Q: The target is the UPF0434 protein YM304_28480 from Actinomycetota, and the binder is a nanobody. Residues are numbered sequentially along each chain shown, so the nanobody numbers are not from an antibody scheme. These are the two sequences to start from.

Target: MTLSADLLSILACPDDHGPLYYIESESVLYNPRLTRTYAVRDGIPVMLIDEATTVDAAEHDRLMQIVESDGIAPTFAD

Starting nanobody: QVQLVESGGGPVEAGGSLRLSCAASGRISDNFGIAWFRQAPGKEREFLSVLRLSDGRTSIADSVKGRFTMSRDPAKITVYLQMNGLKPEDTAVYYCAAAEVPIIGGRPPITALADWGQGTQVTVSS

Computed backbone of the complex, before any changes:
Amino acid sequence: MTLSADLLSILACPDDHGPLYYIESESVLYNPRLTRTYAVRDGIPVMLIDEATTVDAAEHDRLMQIVESDGIAPTFAD
Amino acid sequence: QVQLVESGGGPVEAGGSLRLSCAASGRISDNFGIAWFRQAPGKEREFLSVLRLSDGRTSIADSVKGRFTMSRDPAKITVYLQMNGLKPEDTAVYYCAAAEVPIIGGRPPITALADWGQGTQVTVSS
């Protein structure tokens, strides 16, 4: 269930083309700007807008707490 | 939908070379690319490389940089993975996948991966 650093460094959101947070414990790539998760299954990012899940503010806060506590960097810097 | 067919796998001795092909057909976007992954038994798929078809820009994983290279034939909508200096650790099923690879800030990031090929077996004997 792990994405390699090489792949992560070039992944961008299919909608806004911005960076994502790989939250390994949740098996998702997270876009905090659109509050949208994309699943990661068997080491493969499922980066389809139609299959993404939009989360509410409470879930956004929970996910961003994990990002901060685990020191997760975005896939790339803008 | 894009249909992808891998070919060129097979047995090879350690230190040898193979050239894999991935031929695409179907609906091709302006940002179409082809990525290579491999999967050894009991392991997750490992990203190897991606090539954007229109301009040939590539990204190659550090683990295989210097040994594996990509090229393309844009007239045939085909990319190739040239594998040199093969090791027993390279034994795996090699898959290609259709990718969306737009130019963003001078970089060709991947914004989608879908439509996988059936895989081609590469077996490197010691």

How does the starting design sit on the target?

A: Everything here, structures and outcomes alike, is computed rather than measured, so real binding could turn out differently. In the model, the nanobody uses its framework as well as its third loop, CDR3. Framework Phe37 and Phe47 lie against a target helix, Phe37 on Leu7 and Phe47 on Asp6, Leu7 and Ile10. Glu44 hydrogen-bonds with Thr2 and touches Met1, Trp116 covers Ile44, and Asp62 makes a backbone hydrogen bond to Asp6 despite their like charges. In CDR3, Ile110 pairs backbone to backbone with the target's Ile10 and Ala12, while its side chain meets Ile10 and Leu11. Around it, Thr111 sits on Ala12, Cys13 and Pro14, Leu113 on Pro45, Pro102 and Ile104 on His17, and Arg107 on Phe76.

Q: The first mutant has leucine in place of Ile110, in the middle of CDR3. What does that change do?

A: It is predicted to bind more weakly, so the starting design remains the working design. Ile110 had joined the loop to the target through its backbone and its side chain. In the mutant, the whole nanobody is placed differently and Leu110 has no lasting contact with the target. Leucine is just as greasy as isoleucine but branches at a different point, so side-chain shape may matter here.

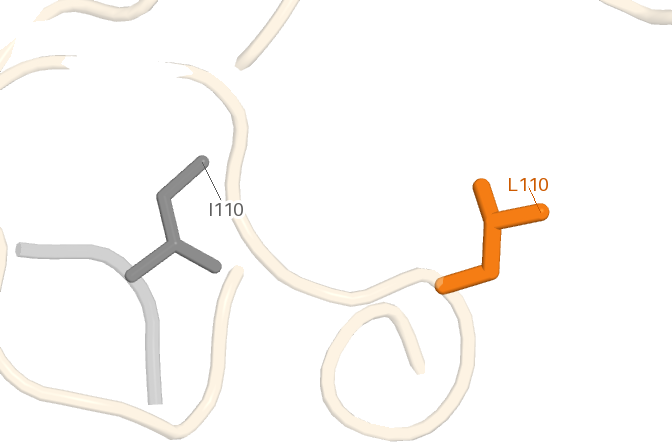
Leucine in place of Ile110, with the old side chain in gray and the new one in orange; no target residue, which would be blue, is close enough to be drawn. These views use one predicted model apiece and draw its polar contacts as dashes; some don't hold up in repeat predictions, and the text doesn't count them.

Q: The next mutant puts threonine in place of Ile28, in CDR1. Does it matter?

A: Yes, this change is predicted to be helpful, and the mutant becomes the working design. The contacts do not say why. Neither Ile28 nor Thr28 steadily touches the target, and two CDR3 contacts even fade: Pro102 with His17, and Thr111 with Cys13. Any benefit would have to be indirect, and the model does not show its route.

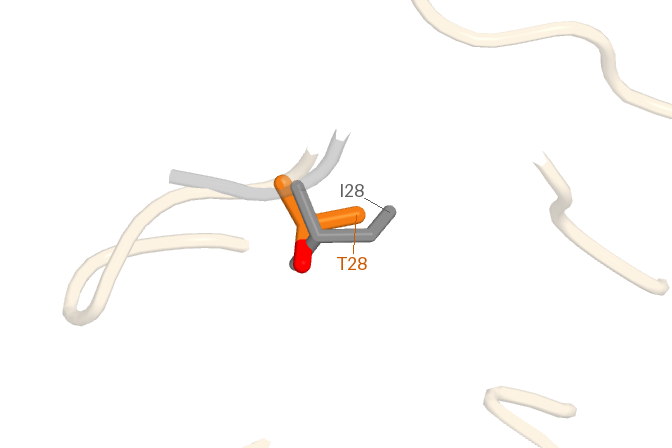
Threonine in place of Ile28, with no target residue close enough to be drawn.

Q: With Thr28 in place, leucine is tried again in place of Ile110. How does it fare on this background?

A: The calculation strongly disfavors it, and the working design is kept. Ile110 still had its paired backbone bonds to Ile10 and Ala12 and its side-chain contacts with Ile10 and Leu11. With leucine, the nanobody again settles elsewhere, and residue 110 now meets Asp61 of the target, through a backbone hydrogen bond and side-chain contact. As the same swap fares poorly on both backgrounds, isoleucine's shape again looks like the feature being lost.

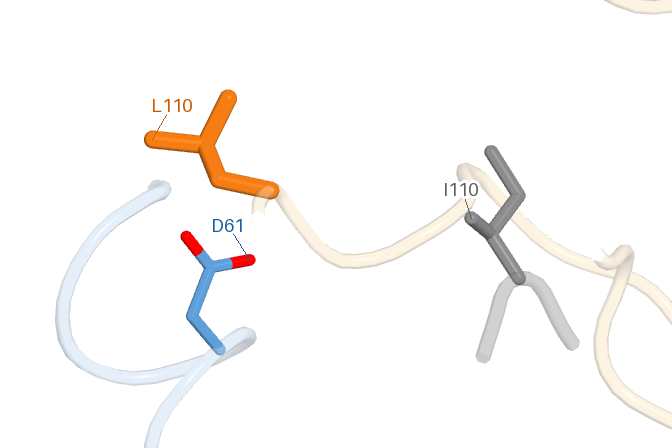
Leucine in place of Ile110 on the Thr28 background, with the target's Asp61.

Q: Now a mutant near the end of CDR3: phenylalanine in place of Leu113. What happens?

A: It is expected to be a much weaker binder, and the working design stands. Leu113 rests on the target's Pro45, a greasy side chain against a greasy neighbor. For the phenylalanine version, the model cannot settle on a trustworthy arrangement, so there are no new contacts to read. The larger aromatic ring may simply be too bulky for this spot.

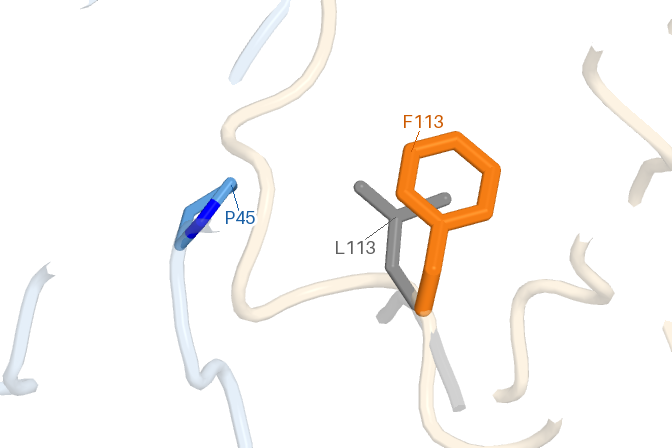
Phenylalanine in place of Leu113, with the target's Pro45.

Q: What about tyrosine in place of Thr111?

A: This change is predicted to be very harmful, so it is not carried forward. In the working design, Thr111 is a small residue resting on Ala12 of the target. Once tyrosine replaces it, the predicted complex is no longer reliable, and no contact can be assigned to the new side chain. A plausible reading is that a large ring does not fit where a small residue sat close to the target.

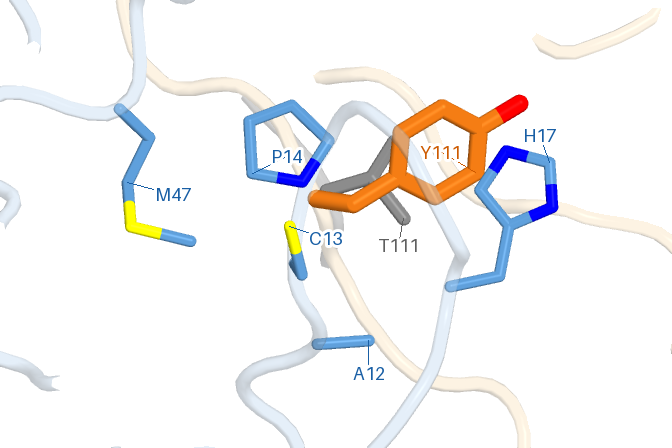
Tyrosine in place of Thr111, with the target's Ala12, Cys13, Pro14, His17 and Met47.

Q: The next mutant has leucine in place of Pro102, near the start of CDR3. Is more grease useful beside His17?

A: Not according to the prediction: this mutant binds more weakly in the model, and the working design does not change. Pro102 only grazes His17, whereas Leu102 rests on it properly. Elsewhere, though, Ile104 loses His17 and Pro109 loses Ala12. The new contact may come at the expense of its neighbors, since leucine is more flexible than proline.

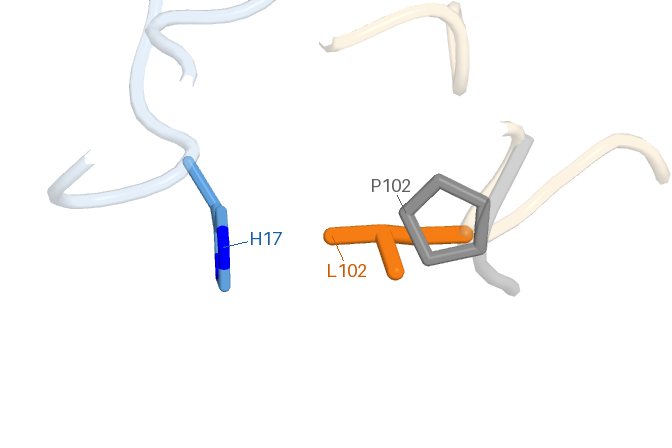
Leucine in place of Pro102, with the target's His17.

Q: Valine in place of Ile104 is a smaller step. Is it tolerated?

A: It is disfavored by the calculation, and Ile104 stays in the working design. Both side chains lie on His17, and the valine mutant even regains contacts from Pro102 to His17 and from Thr111 to Cys13. The contact list therefore does not account for the loss. Valine is one carbon shorter, so slightly poorer filling of the space is a possible cause.

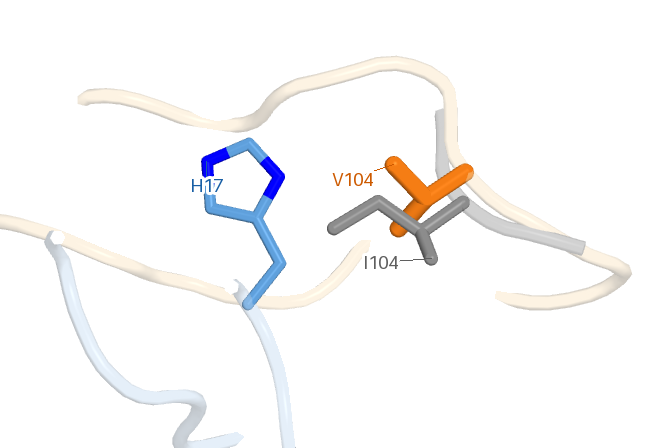
Valine in place of Ile104, with the target's His17.

Q: Back at the center of the loop, phenylalanine takes the place of Ile110. What is the result?

A: The mutant is predicted to bind far more weakly, leaving the working design as it was. Ile110 supplies the backbone pairing with Ile10 and Ala12, and its side chain touches Ile10 and Leu11. With phenylalanine there, the model offers no dependable placement of the nanobody. The ring is greasy too, so size or shape, not polarity, is the likelier problem.

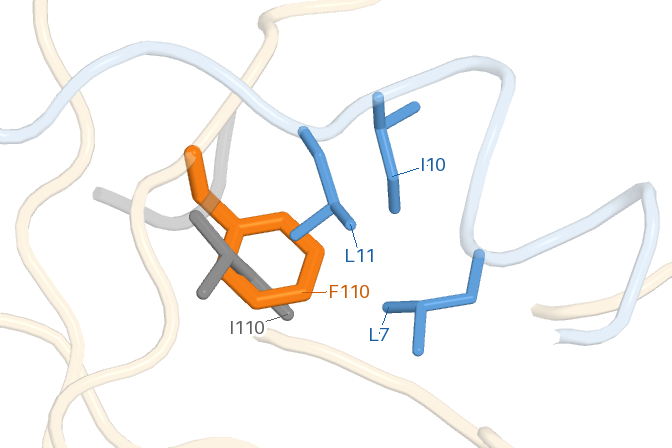
Phenylalanine in place of Ile110, with the target's Leu7, Ile10 and Leu11.

Q: Then histidine in place of Pro102, which sets one histidine near another. How does that do?

A: This change is predicted to be harmful, and proline is retained. His102 makes fuller contact with the target's His17 than Pro102 did, yet the outcome is worse, as it was with leucine. The listed contacts do not explain it. Losing proline's rigidity is one thing the two mutants share, which makes it a reasonable suspect.

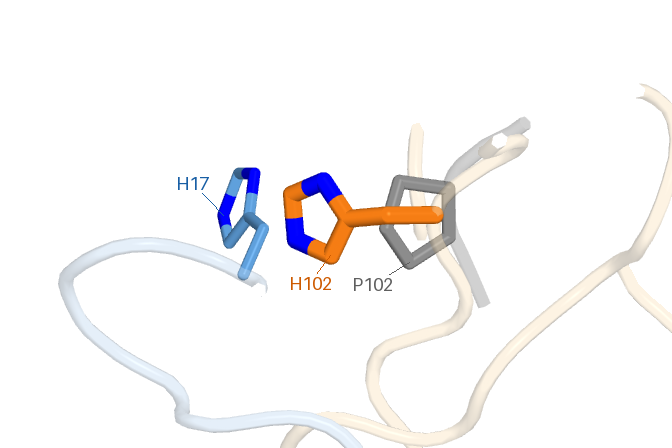
Histidine in place of Pro102, with the target's His17.

Q: Serine in place of Ile104 makes that position small and polar. What follows?

A: It is expected to be a weaker binder, so the working design keeps Ile104. The isoleucine lay on His17, and Ser104 has no steady contact with the target. Pro102 regains His17 and Thr111 regains Cys13, but Arg107 lets go of Phe76 and Pro109 of Ala12. A short polar side chain probably cannot replace the greasy surface that isoleucine offered.

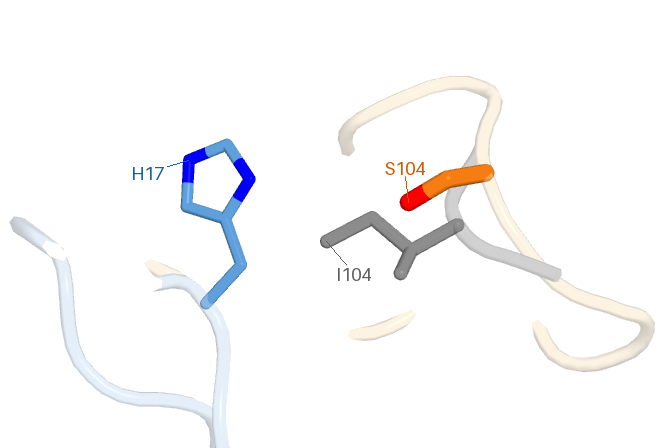
Serine in place of Ile104, with the target's His17.

Q: The next mutant has lysine in place of Pro109, just before the central isoleucine. What does a long, charged side chain do there?

A: It is predicted to bind much more tightly, and it becomes the working design. Pro109 touched only Ala12. Lys109 reaches Ile10, Ala12 and Phe76, while Pro102 regains His17 and Thr111 regains Cys13. Arg107 gives up Phe76 in the process. The likely advantage is length: lysine's long carbon chain can lie along greasy residues while its charged end stays near water.

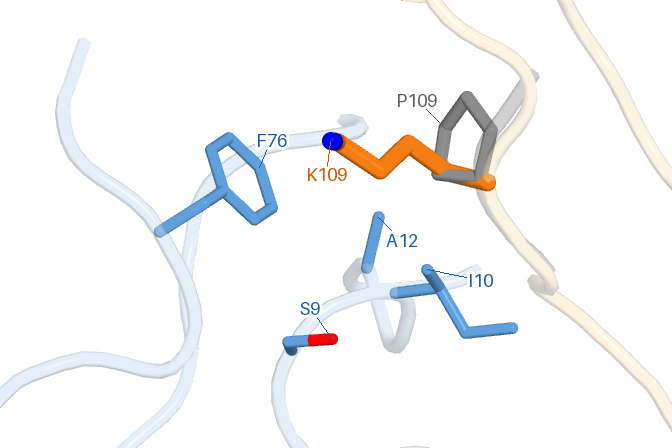
Lysine in place of Pro109, with the target's Ser9, Ile10, Ala12 and Phe76.

Q: On this background Ile104 touches both His17 and Phe76. What if tyrosine replaces it?

A: The calculation disfavors the change, and Ile104 remains. Tyr104 keeps His17 and Phe76, adds contact with Asp78 and hydrogen-bonds to it. On paper that is a richer set of contacts, so they do not explain the poorer result. The bulk of the ring may carry a cost that the extra bond does not repay.

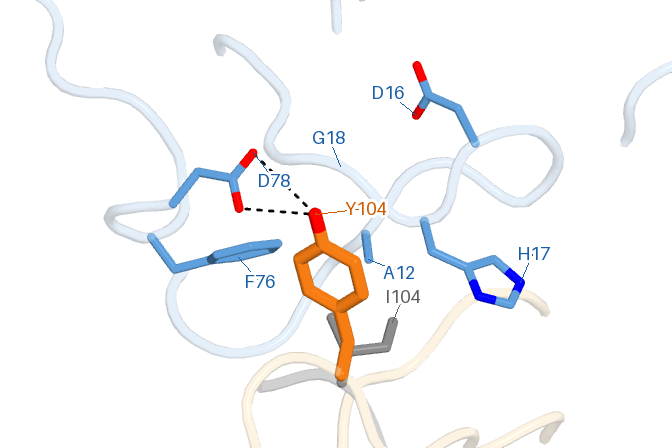
Tyrosine in place of Ile104, with the target's Ala12, Asp16, His17, Gly18, Phe76 and Asp78.

Q: Moving to CDR2, leucine takes the place of Val50. Does it help?

A: It is predicted to be harmless, with binding about the same, so the working design is not replaced. Val50 only skims the target's Ile10, and Leu50 does no more. Lys109 gains a hydrogen bond to the backbone of Ser9, but without a visible benefit. With so little contact at position 50, a slightly larger greasy side chain has little to act on.

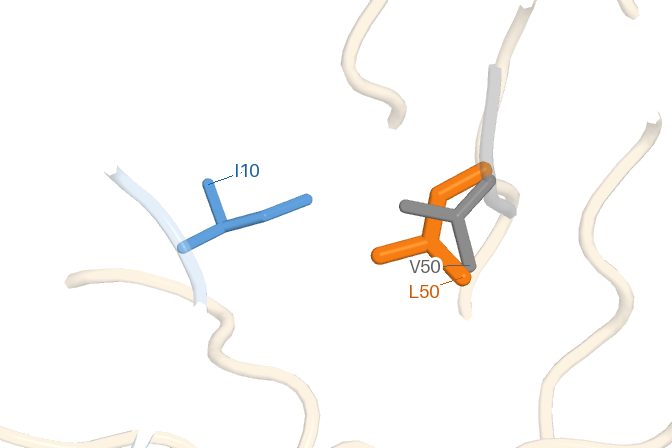
Leucine in place of Val50, with the target's Ile10.

Q: Then threonine in place of Ile104. It is close to valine in size but more polar. How does it rank?

A: This one is predicted to bind far more weakly, and the working design is unchanged. Ile104 met His17 and Phe76; Thr104 still meets His17 but loses Phe76. Swapping a greasy side chain for a smaller, partly polar one plausibly suits an aromatic neighbor less well.

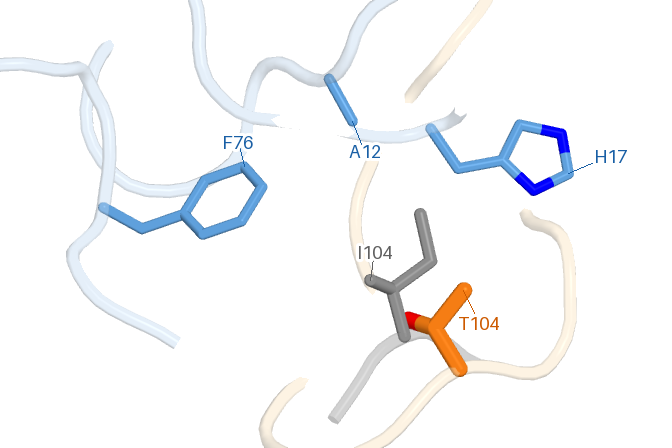
Threonine in place of Ile104, with the target's Ala12, His17 and Phe76.

Q: Isoleucine in place of Val50 is another small enlargement in CDR2. What does it do?

A: Almost nothing: the predicted binding is level with the working design, which is kept. Ile50, like Val50, has only a marginal contact with Ile10. The position seems to sit at the edge of the interface, where one extra carbon matters little.

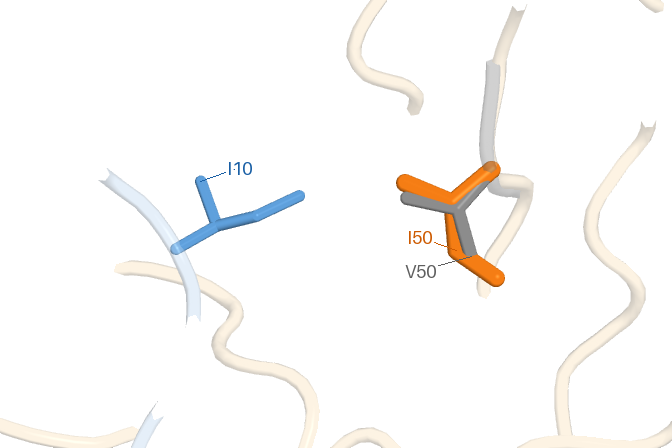
Isoleucine in place of Val50, with the target's Ile10.

Q: At position 111, methionine now replaces the threonine. Is a flexible greasy side chain acceptable?

A: No, the change is predicted to be very harmful, and Thr111 stays. The threonine had Ala12, Cys13 and Pro14 beneath it. Met111 keeps Pro14 and reaches His17, but gives up Ala12 and Cys13. Pro102 also loses His17, and Lys109 loses Ala12. The longer side chain probably disturbs a closely fitted stretch of the loop.

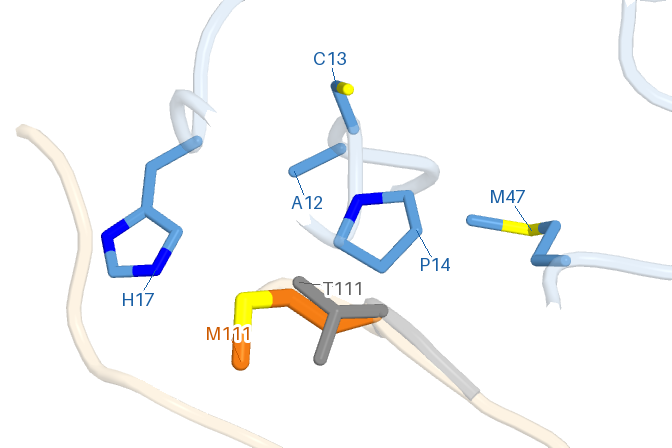
Methionine in place of Thr111, with the target's Ala12, Cys13, Pro14, His17 and Met47.

Q: And asparagine in place of Thr111, which is polar and only a little larger?

A: It is expected to be a weaker binder, so the working design keeps its threonine. Asn111 touches Ala12 and Pro14 and gains a hydrogen bond to His17, but it loses Cys13, and Lys109 loses Ala12. The new bond does not seem to make up for a poorer fit.

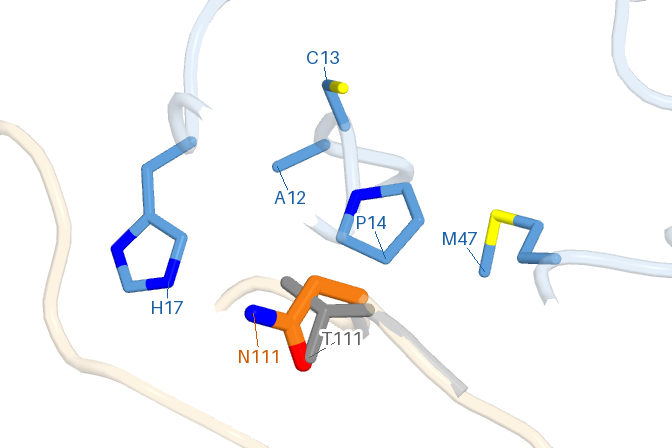
Asparagine in place of Thr111, with the target's Ala12, Cys13, Pro14, His17 and Met47.

Q: Which design comes out on top overall, and how does it differ from the start?

A: The best is the starting nanobody with two changes, threonine in place of Ile28 and lysine in place of Pro109. It is predicted to bind far more tightly than the start, and its modelled interface is confident.

Final nanobody: QVQLVESGGGPVEAGGSLRLSCAASGRTSDNFGIAWFRQAPGKEREFLSVLRLSDGRTSIADSVKGRFTMSRDPAKITVYLQMNGLKPEDTAVYYCAAAEVPIIGGRPKITALADWGQGTQVTVSS

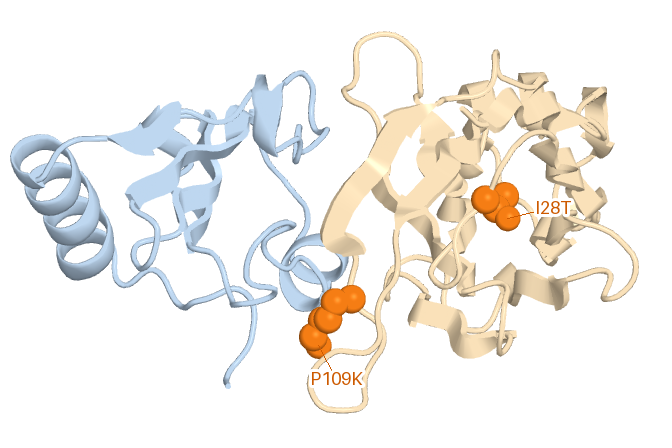
The whole final complex, with the target in pale blue, the nanobody in pale orange, and the side chains that differ from the start as orange spheres.

Q: So what does this target want from a binder?

A: The predictions favor a greasy, closely fitted CDR3 against the stretch from Ile10 to His17. Position 110 wants isoleucine, whose backbone pairs with Ile10 and Ala12; leucine and phenylalanine both lose that arrangement. Position 111 wants small threonine, as tyrosine, methionine and asparagine all do worse. Position 104 wants isoleucine, since neither smaller nor larger replacements match it beside His17 and Phe76. Position 102 favors proline, even though leucine and histidine touch His17 more. Position 113 favors leucine over phenylalanine on Pro45.

Position 109 rewards a long side chain with a greasy stem, and lysine there is the clearest predicted gain. Threonine at 28 also helps in the model, for reasons the contacts leave open, while position 50 tolerates small greasy swaps. In the framework, Phe37, Phe47, Glu44 and Trp116 hold the helix and nearby loops in the model, but they were never varied, so their importance is only inferred. What to avoid is bulk at 110, 111 and 113, polar replacements at 104, and the assumption that one more contact or hydrogen bond must improve the predicted binding.